# Shaping a nanobody against an anti-sigma factor antagonist

The target is an anti-sigma factor antagonist from Nocardioides. The nanobody's site spans two helices and the loops that follow them.

Target sequence: MSVDAEQGSASEPQFAVTVDDRGDVAVVQMSGELDVYTAPALRETLTEQISGSANRVVVDLTGLSFMDSTGLGVLLGTRKAAVAVSKSLAVVSVEGPVMRLISITGLEHVLQVFATVDEAVKPD

Starting nanobody: QVQLVESGGGLVQAGGSLRLSCAASGFTFSRRAMAWYRQAPGKEREWVAAIDSDGSDTKYADSVKGRFTISRDNAKNTVYLQMNSLKPEDTAVYYCYVVLLDDYWGQGTQVTVSA

Predicted complex (target, then binder):
Amino acid sequence: MSVDAEQGSASEPQFAVTVDDRGDVAVVQMSGELDVYTAPALRETLTEQISGSANRVVVDLTGLSFMDSTGLGVLLGTRKAAVAVSKSLAVVSVEGPVMRLISITGLEHVLQVFATVDEAVKPD
Amino acid sequence: QVQLVESGGGLVQAGGSLRLSCAASGFTFSRRAMAWYRQAPGKEREWVAAIDSDGSDTKYADSVKGRFTISRDNAKNTVYLQMNSLKPEDTAVYYCYVVLLDDYWGQGTQVTVSA
Repeated sequence: MSVDAEQGSASEPQFAVTVDDRGDVAVVQMSGELDVYTAPALRETLTEQISGSANRVVVDLTGLSFMDSTGLGVLLGTRKAAVAVSKSLAVVSVEGPVMRLISITGLEHVLQVFATVDEAVKPD
Repeated sequence: QVQLVESGGGLVQAGGSLRLSCAASGFTFSRRAMAWYRQAPGKEREWVAAIDSDGSDTKYADSVKGRFTISRDNAKNTVYLQMNSLKPEDTAVYYCYVVLLDDYWGQGTQVTVSA
């Protein structure tokens, strides 16, 4: 019954999600790796933001070091859910591994992708 | 498991009113937006109304604005659609929907508006 076996040596979490609530727009920012282990936390955050008062949810991917097909699935599901309640989703991504994944799958035409948060928060 | 059960449909004359209910279970109802959709025979399912998780923000399709009111009771895990001034073109099966990133639909409740 060891209570503190990793005390003083614990690793920092590799994935974090924060929400910048701007009223009509919610900006969801993240860091670390988005994969099968971290996707559930993101799904919960995004469903809460889609279900709240914001009419536009902006998902800022620029802090990710990695994203796989599980992460893409969360983004597509979030867009579908947003549309289902007459809201919108925008994605922020810059050149790099994450943007290349979006591009190779052709999803930049399905997901509204912007280079900056400032551009993504504007109404459609 | 997520369950959505619609009720309150029926046959009504044009100009009449109905109140639909959707009882929800299997998720944290008070943290989720809800919507109503409808599907007339031979047509695609169309969005009717939506309500955010605490009920403070509501949205309506243009065809029902001023006639329909969506509401919710988070203590009873239930979303409602009050339908007034009903028209024959409102005839459809009505479905409730929940934001969970997967599609969950009830069995629907039939509304028939006679001329």

One side of the site runs from target Arg43 to Asn55, the other from Lys80 to Ser86. Numbering is sequential along each chain and follows no antibody scheme. Every structure and binding effect here comes from computation, not measurement. Each step mutates the incumbent, the best design so far, and mutations carry forward only when the variant replaces it.

## 1. Ala33→Gly + Ser53→Glu

Q: Binder Ala33 (CDR1) and Ser53 (CDR2) both touch and hydrogen-bond to target Ser51. After these mutations, does the nanobody bind more or less avidly?

A: Far less avidly, the prediction says, and no reliable pose emerges. Either the lost methyl group or the added charge could be responsible.

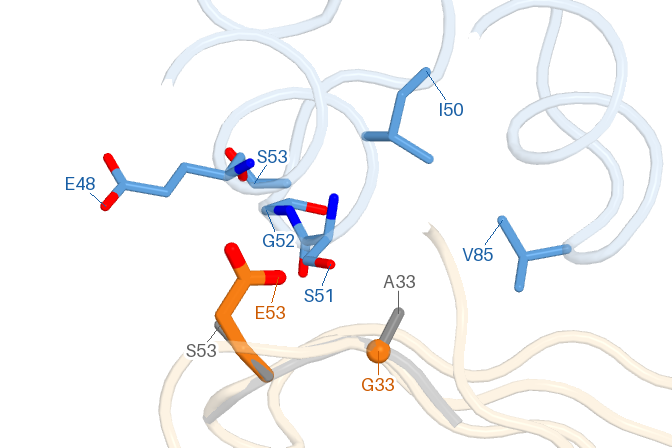
Ala33→Gly + Ser53→Glu laid onto the earlier pose, with old side chains gray, new ones orange, and target residues, including Ser51, blue. Each close-up shows one of several predicted models, with close polar atoms joined by dashes; the text follows the consensus of the predictions, so the two can differ.

## 2. Ala33→Val

Q: Binder Ala33 rests against target Ser51. Should Ala33→Val be considered a gain-of-binding variant?

A: No, it is predicted to lose binding heavily. No convincing complex forms, perhaps because branched valine crowds the backbone hydrogen bond to Ser51.

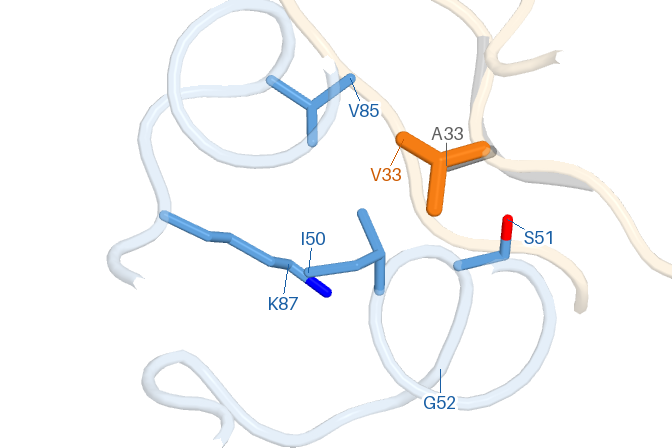
Ala33→Val laid onto the earlier pose, near target Ile50 and Ser51.

## 3. Lys59→Arg

Q: Binder Lys59 (CDR2) hydrogen-bonds to target Asn55. Imagine the incumbent with only Lys59→Arg. How would its affinity compare?

A: Predicted affinity is far lower, and the pose is uncertain. Arginine keeps the charge, so lysine's shape or compact amino tip probably matters.

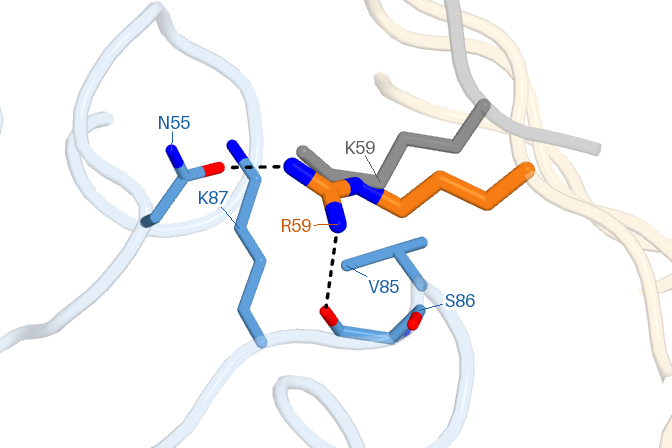
Lys59→Arg beside target Asn55, Ser86 and Lys87.

## 4. Arg31→Lys + Asp52→Asn

Q: Binder Arg31 (CDR1) forms salt bridges with target Glu44 and Glu48, while binder Asp52 (CDR2) grazes target Ser51, Gly52 and Ser53. After both mutations, is binding more or less avid?

A: More avid, as modelled, and this becomes the incumbent. Lys31 gives up the salt bridges and only brushes target Glu48 and Ser51, Asn52 remains a light contact, and binder Asp103 gains packing against target Lys80. These contacts do not readily explain the gain, and neither mutation can be credited alone.

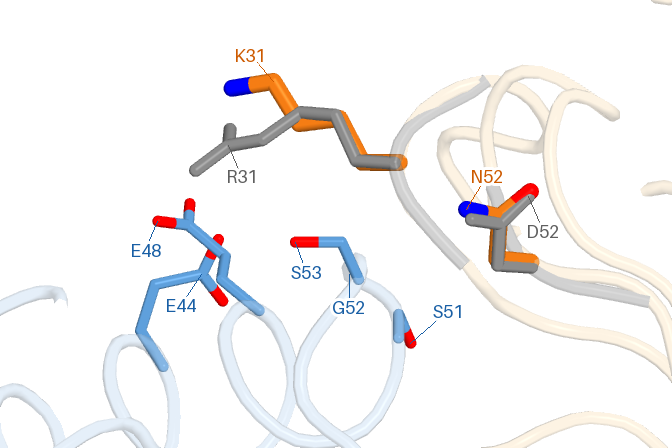
Arg31→Lys + Asp52→Asn near target Glu44, Glu48 and Gly52.

## 5. Asp103→Tyr

Q: Binder Asp103 (CDR3) lies against target Lys80 in a salt bridge. Is Asp103→Tyr a gain-of-binding variant?

A: No, computed binding falls sharply. Tyrosine still touches Lys80 but cannot pair with its charge, the likely cost. Target Thr47 also loses contact with binder Leu101 and gains it with binder Arg32.

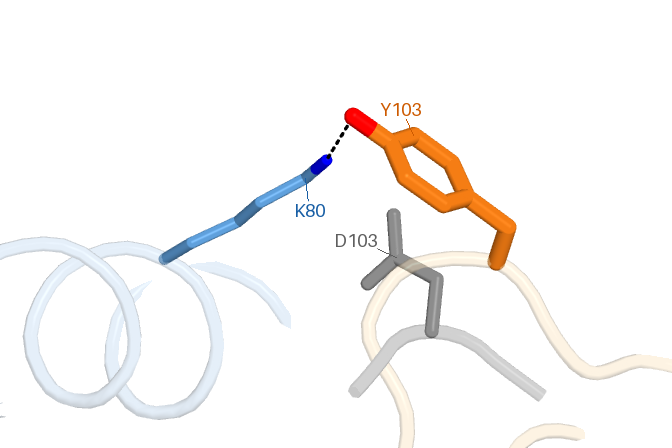
Asp103→Tyr beside target Lys80.

## 6. Arg32→Glu + Ala35→Lys

Q: In CDR1, Arg32 forms a salt bridge with target Glu44, and Ala35 skims target Ala84 and Val85. Picture both mutated. How would affinity compare?

A: It is predicted to be far lower, with no dependable pose. Glutamate may repel Glu44, or lysine may force a long, charged chain against a nonpolar patch.

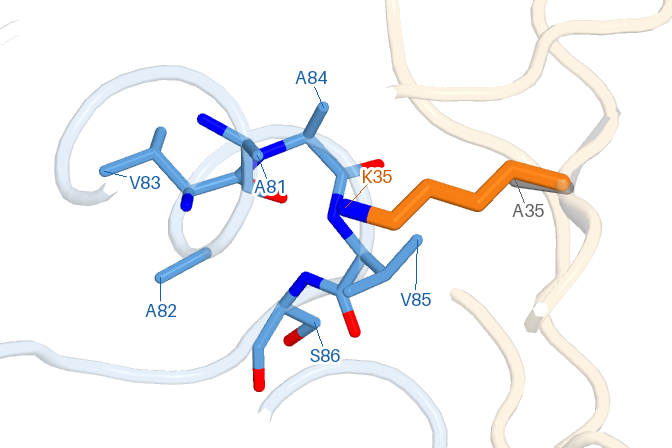
Ala35→Lys laid onto the earlier pose, near target Ala84 and Val85.

## 7. Lys59→Gln

Q: Binder Lys59 bonds to target Asn55 and now also lies along target Ser86 and Lys87. After Lys59→Gln, is binding more or less avid?

A: Much less avid in the prediction, which leaves the pose unresolved. Glutamine can donate hydrogen bonds, but may lack the necessary reach and charge.

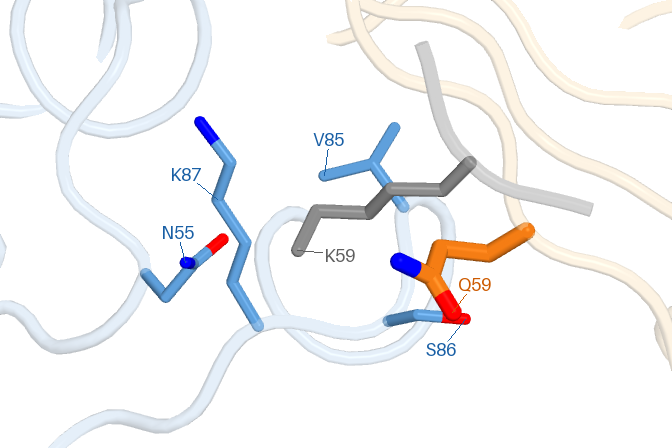
Lys59→Gln beside target Asn55, Ser86 and Lys87.

## 8. Ala50→Met

Q: Binder Ala50 (CDR2) sits against target Val85. Should Ala50→Met count as a gain of binding?

A: No, the predicted effect is neutral, so alanine stays. Methionine keeps the Val85 contact. Binder Lys59 gains a hydrogen bond to the backbone of target Ser86 but leaves Lys87, and binder Asp103 loses packing against target Lys80. These shifts may cancel out.

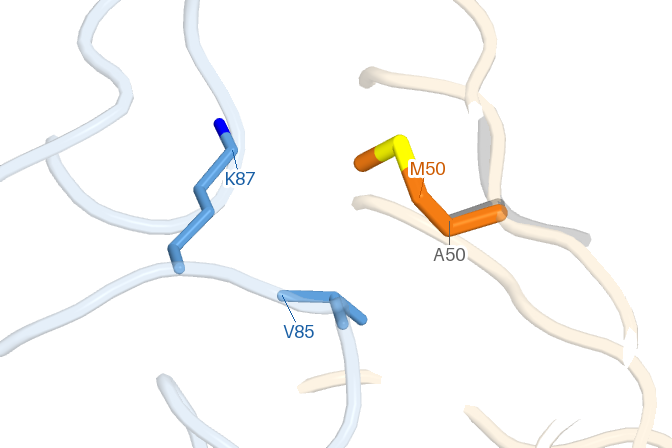
Ala50→Met near target Val85 and Lys87.

## 9. Lys59→Ser

Q: Binder Lys59 reaches target Asn55, Ser86 and Lys87. Imagine serine in its place. How would affinity compare?

A: Computed affinity is far below the incumbent's, without a trustworthy pose. Serine is probably too short to make lysine's contacts.

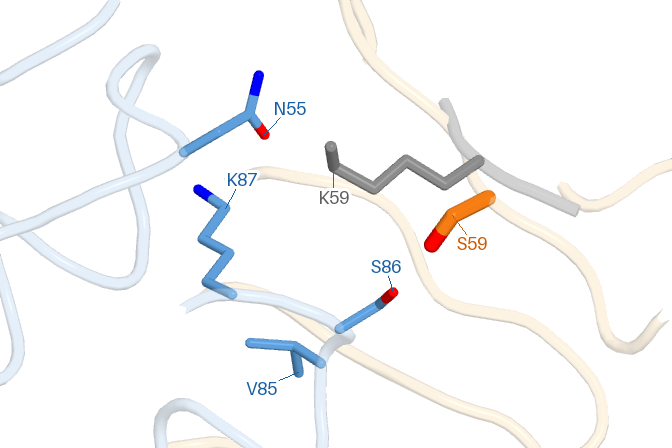
Lys59→Ser beside target Asn55, Ser86 and Lys87.

## 10. Arg32→Tyr + Asn52→Asp

Q: Binder Arg32 pairs with target Glu44, and binder Asn52 grazes the target around Gly52. After these mutations, does the nanobody bind more or less avidly?

A: Far less avidly, by prediction, and its placement is unclear. The pair removes a salt bridge and restores a negative charge beside the target loop, and either could contribute.

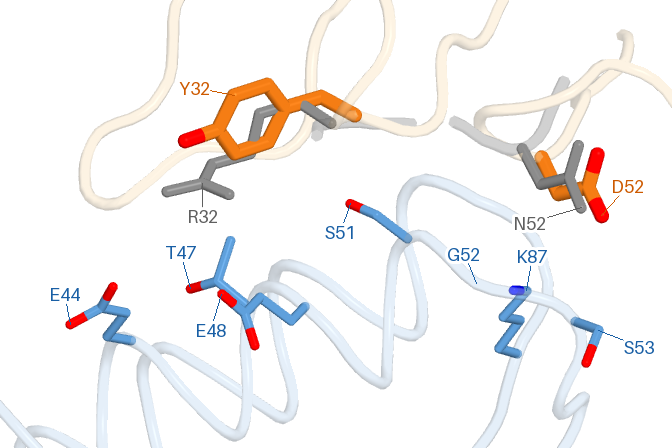
Arg32→Tyr + Asn52→Asp near target Glu44, Thr47 and Gly52.

## 11. Lys59→Ile + Leu101→Gln

Q: Binder Lys59 bonds to target Asn55, while Leu101 (CDR3) nestles among target Arg43, Thr47, Gly77 and Thr78. Is this pair a gain-of-binding variant?

A: No, a large loss is predicted, with no credible pose. Isoleucine's side chain cannot hydrogen-bond, and glutamine makes a greasy contact polar. Given the earlier Lys59 results, losing lysine might suffice.

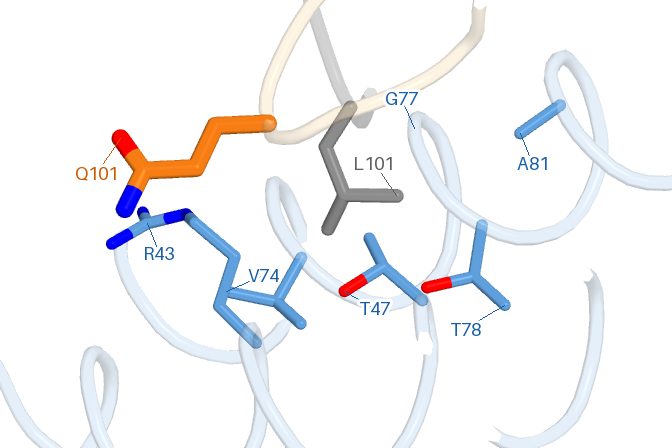
Leu101→Gln laid onto the earlier pose, among target Arg43, Thr47, Gly77 and Thr78.

## 12. Ala33→Pro

Q: The backbone of binder Ala33 hydrogen-bonds to target Ser51. Suppose only Ala33→Pro is made. How would affinity compare?

A: Modelled affinity is much lower, and the complex is poorly defined. Proline lacks an amide hydrogen and constrains the backbone, which plausibly disrupts this close fit.

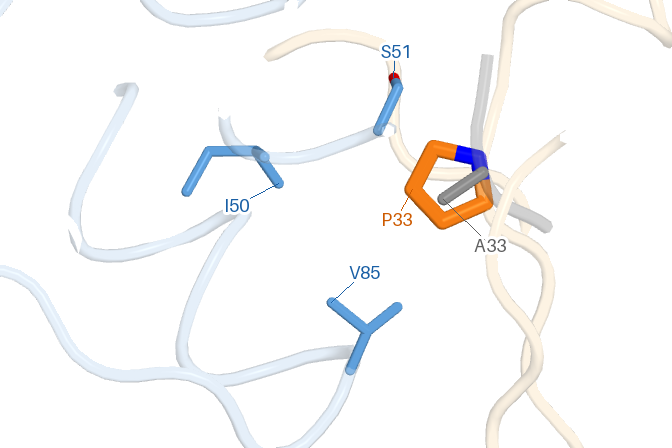
Ala33→Pro near target Ile50, Ser51 and Val85.

## 13. Val99→Leu

Q: Binder Val99 (CDR3) fits against target Ile50 and Val85. After Val99→Leu, is binding more or less avid?

A: Far less avid, the computation suggests, with no settled pose. Both residues are hydrophobic, so leucine's greater length or different branching is the likely problem.

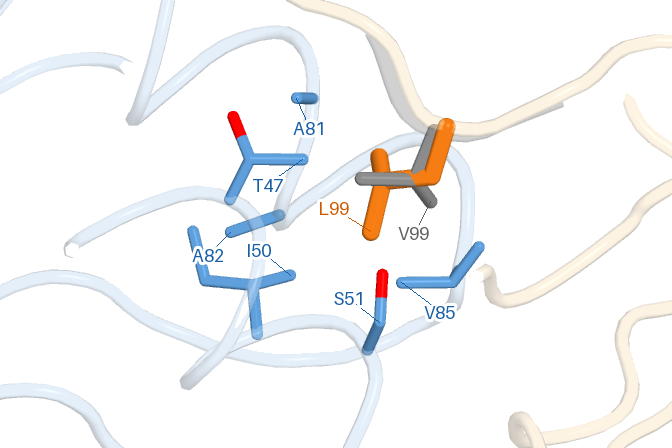
Val99→Leu among target Ile50, Ala81 and Val85.

## 14. Arg32→Leu

Q: Binder Arg32 makes a salt bridge with target Glu44. Should Arg32→Leu be considered a gain-of-binding variant?

A: No, predicted binding is about the same, and the incumbent stays. Leucine rests against target Thr47 instead, suggesting that packing can stand in for this charge pair.

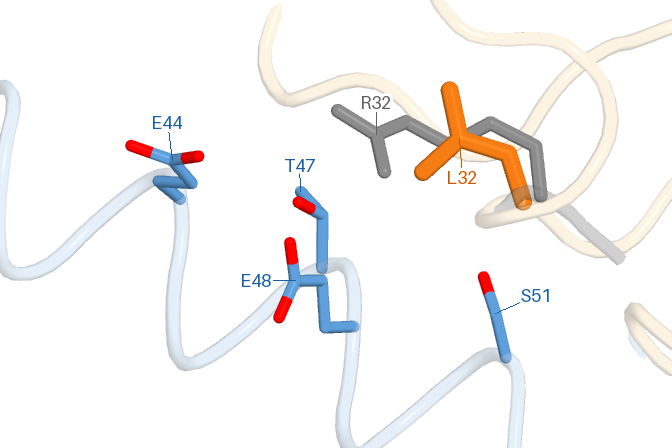
Arg32→Leu near target Glu44 and Thr47.

## 15. Tyr97→Phe

Q: Binder Tyr97 (CDR3) leans on target Ala84. Imagine a version differing only by Tyr97→Phe. How would its affinity compare?

A: Expected affinity is far lower. The ring still meets Ala84, though binder Leu101 loses contact with target Thr47. The hydroxyl seems to matter, but the contacts do not show why.

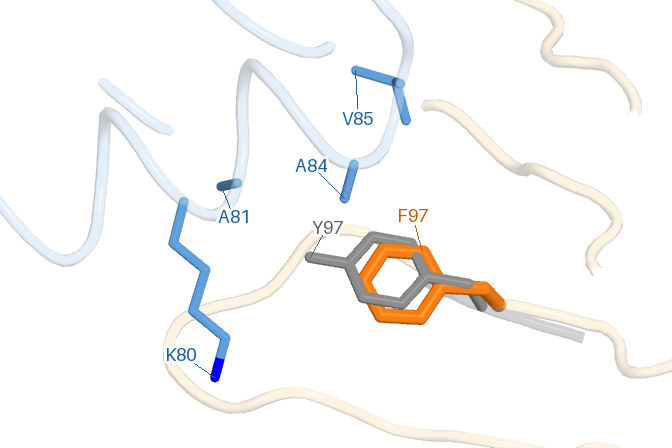
Tyr97→Phe near target Lys80, Ala84 and Val85.

## 16. Ala35→Phe

Q: Binder Ala35 only just reaches target Ala84 and Val85. After Ala35→Phe, does the nanobody bind more or less avidly?

A: Much less avidly, as modelled, and no reliable arrangement appears. A light contact need not mean spare room, and the ring probably does not fit.

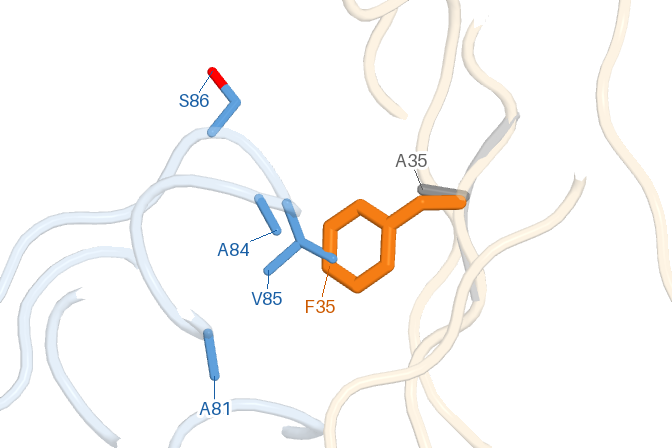
Ala35→Phe laid onto the earlier pose, near target Ala84 and Val85.

## 17. Ser53→Glu

Q: Binder Ser53 touches target Ser51 and bonds to its backbone through both backbone and side chain. Is Ser53→Glu alone a gain-of-binding variant?

A: No, predicted binding drops steeply, leaving the pose in doubt. A negative charge may be unwelcome near backbone carbonyls and target Glu48. This mutation could account for step 1, so the effect of Ala33→Gly remains unknown.

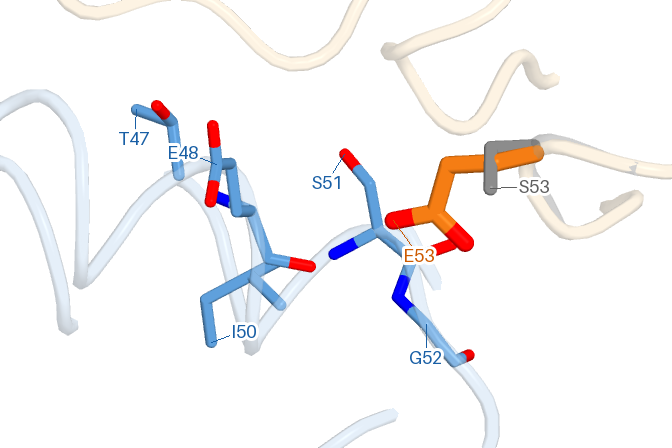
Ser53→Glu laid onto the earlier pose, near target Glu48 and Ser51.

## 18. Ser53→Asn

Q: Binder Ser53 hydrogen-bonds to target Ser51. Picture asparagine there instead. How would affinity compare?

A: Predicted affinity is higher, making this the incumbent. Asn53 keeps the packing and backbone bond with Ser51 but loses the side-chain bond. Binder Asn52 gains a hydrogen bond to the backbone of target Gly52, while binder Asp103 loses packing against target Lys80. The neutral amide may help CDR2 settle against the target loop.

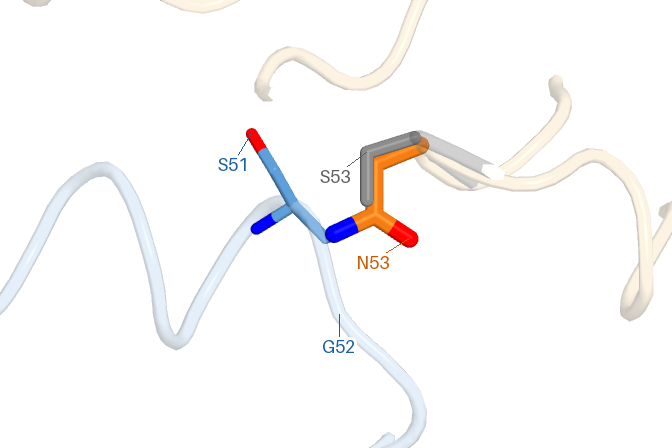
Ser53→Asn beside target Ser51 and Gly52.

## 19. Leu100→Gly

Q: Binder Leu100 (CDR3) merely brushes target Thr47. After Leu100→Gly, is binding more or less avid?

A: More avid, the prediction says, and the mutation is kept. Glycine only grazes target Thr47 and Ala81, but binder Val99 now meets Ala81. In the binder framework, Trp47 replaces Tyr37 in bonding to the backbone of target Ala84. Binder Lys59 and Tyr97 lose contact with target Lys87 and Val85, respectively. Less bulk or more flexibility may let the interface reseat.

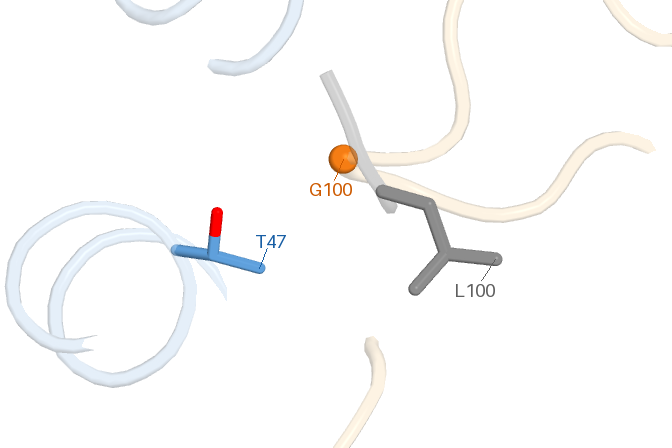
Leu100→Gly beside target Thr47.

## The design and its lessons

The best design carries Arg31→Lys + Asp52→Asn + Ser53→Asn + Leu100→Gly. It is predicted to bind far better than the start, with a confidently modelled interface.

Final sequence: QVQLVESGGGLVQAGGSLRLSCAASGFTFSKRAMAWYRQAPGKEREWVAAINNDGSDTKYADSVKGRFTISRDNAKNTVYLQMNSLKPEDTAVYYCYVVGLDDYWGQGTQVTVSA

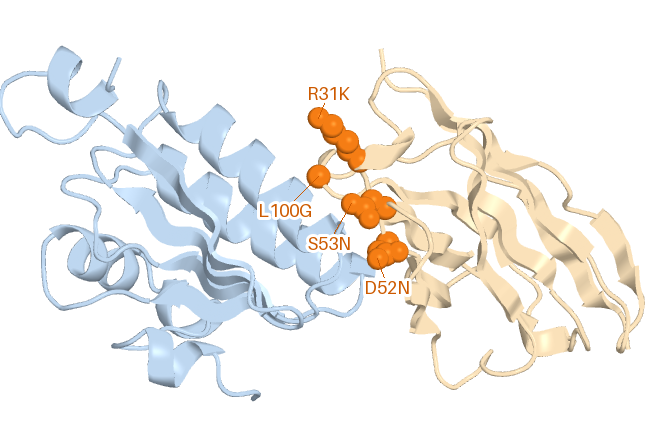
The final complex, with the target pale blue, the binder pale orange and side chains that differ from the start as orange spheres.

Around target Ser51 and Gly52, the predictions favor close backbone hydrogen bonding, with a small alanine at binder position 33 and neutral asparagines at 52 and 53. Against the nonpolar patch of target Ala81, Ala84 and Val85, they favor binder Val99 and Tyr97, supported by Trp47 and Ala50, with glycine at 100. Binder Lys59 is preferred opposite target Asn55, and binder Asp103 opposite target Lys80.

The modelled salt bridges to target Glu44 and Glu48 appear dispensable, and the binder tolerates leucine at 32 or methionine at 50 without gain. The predictions argue against valine or proline at binder position 33, bulk at 35, glutamate at 53 and leucine at 99. They also disfavor replacing Lys59, removing the hydroxyl of Tyr97, or trading Asp103 for tyrosine.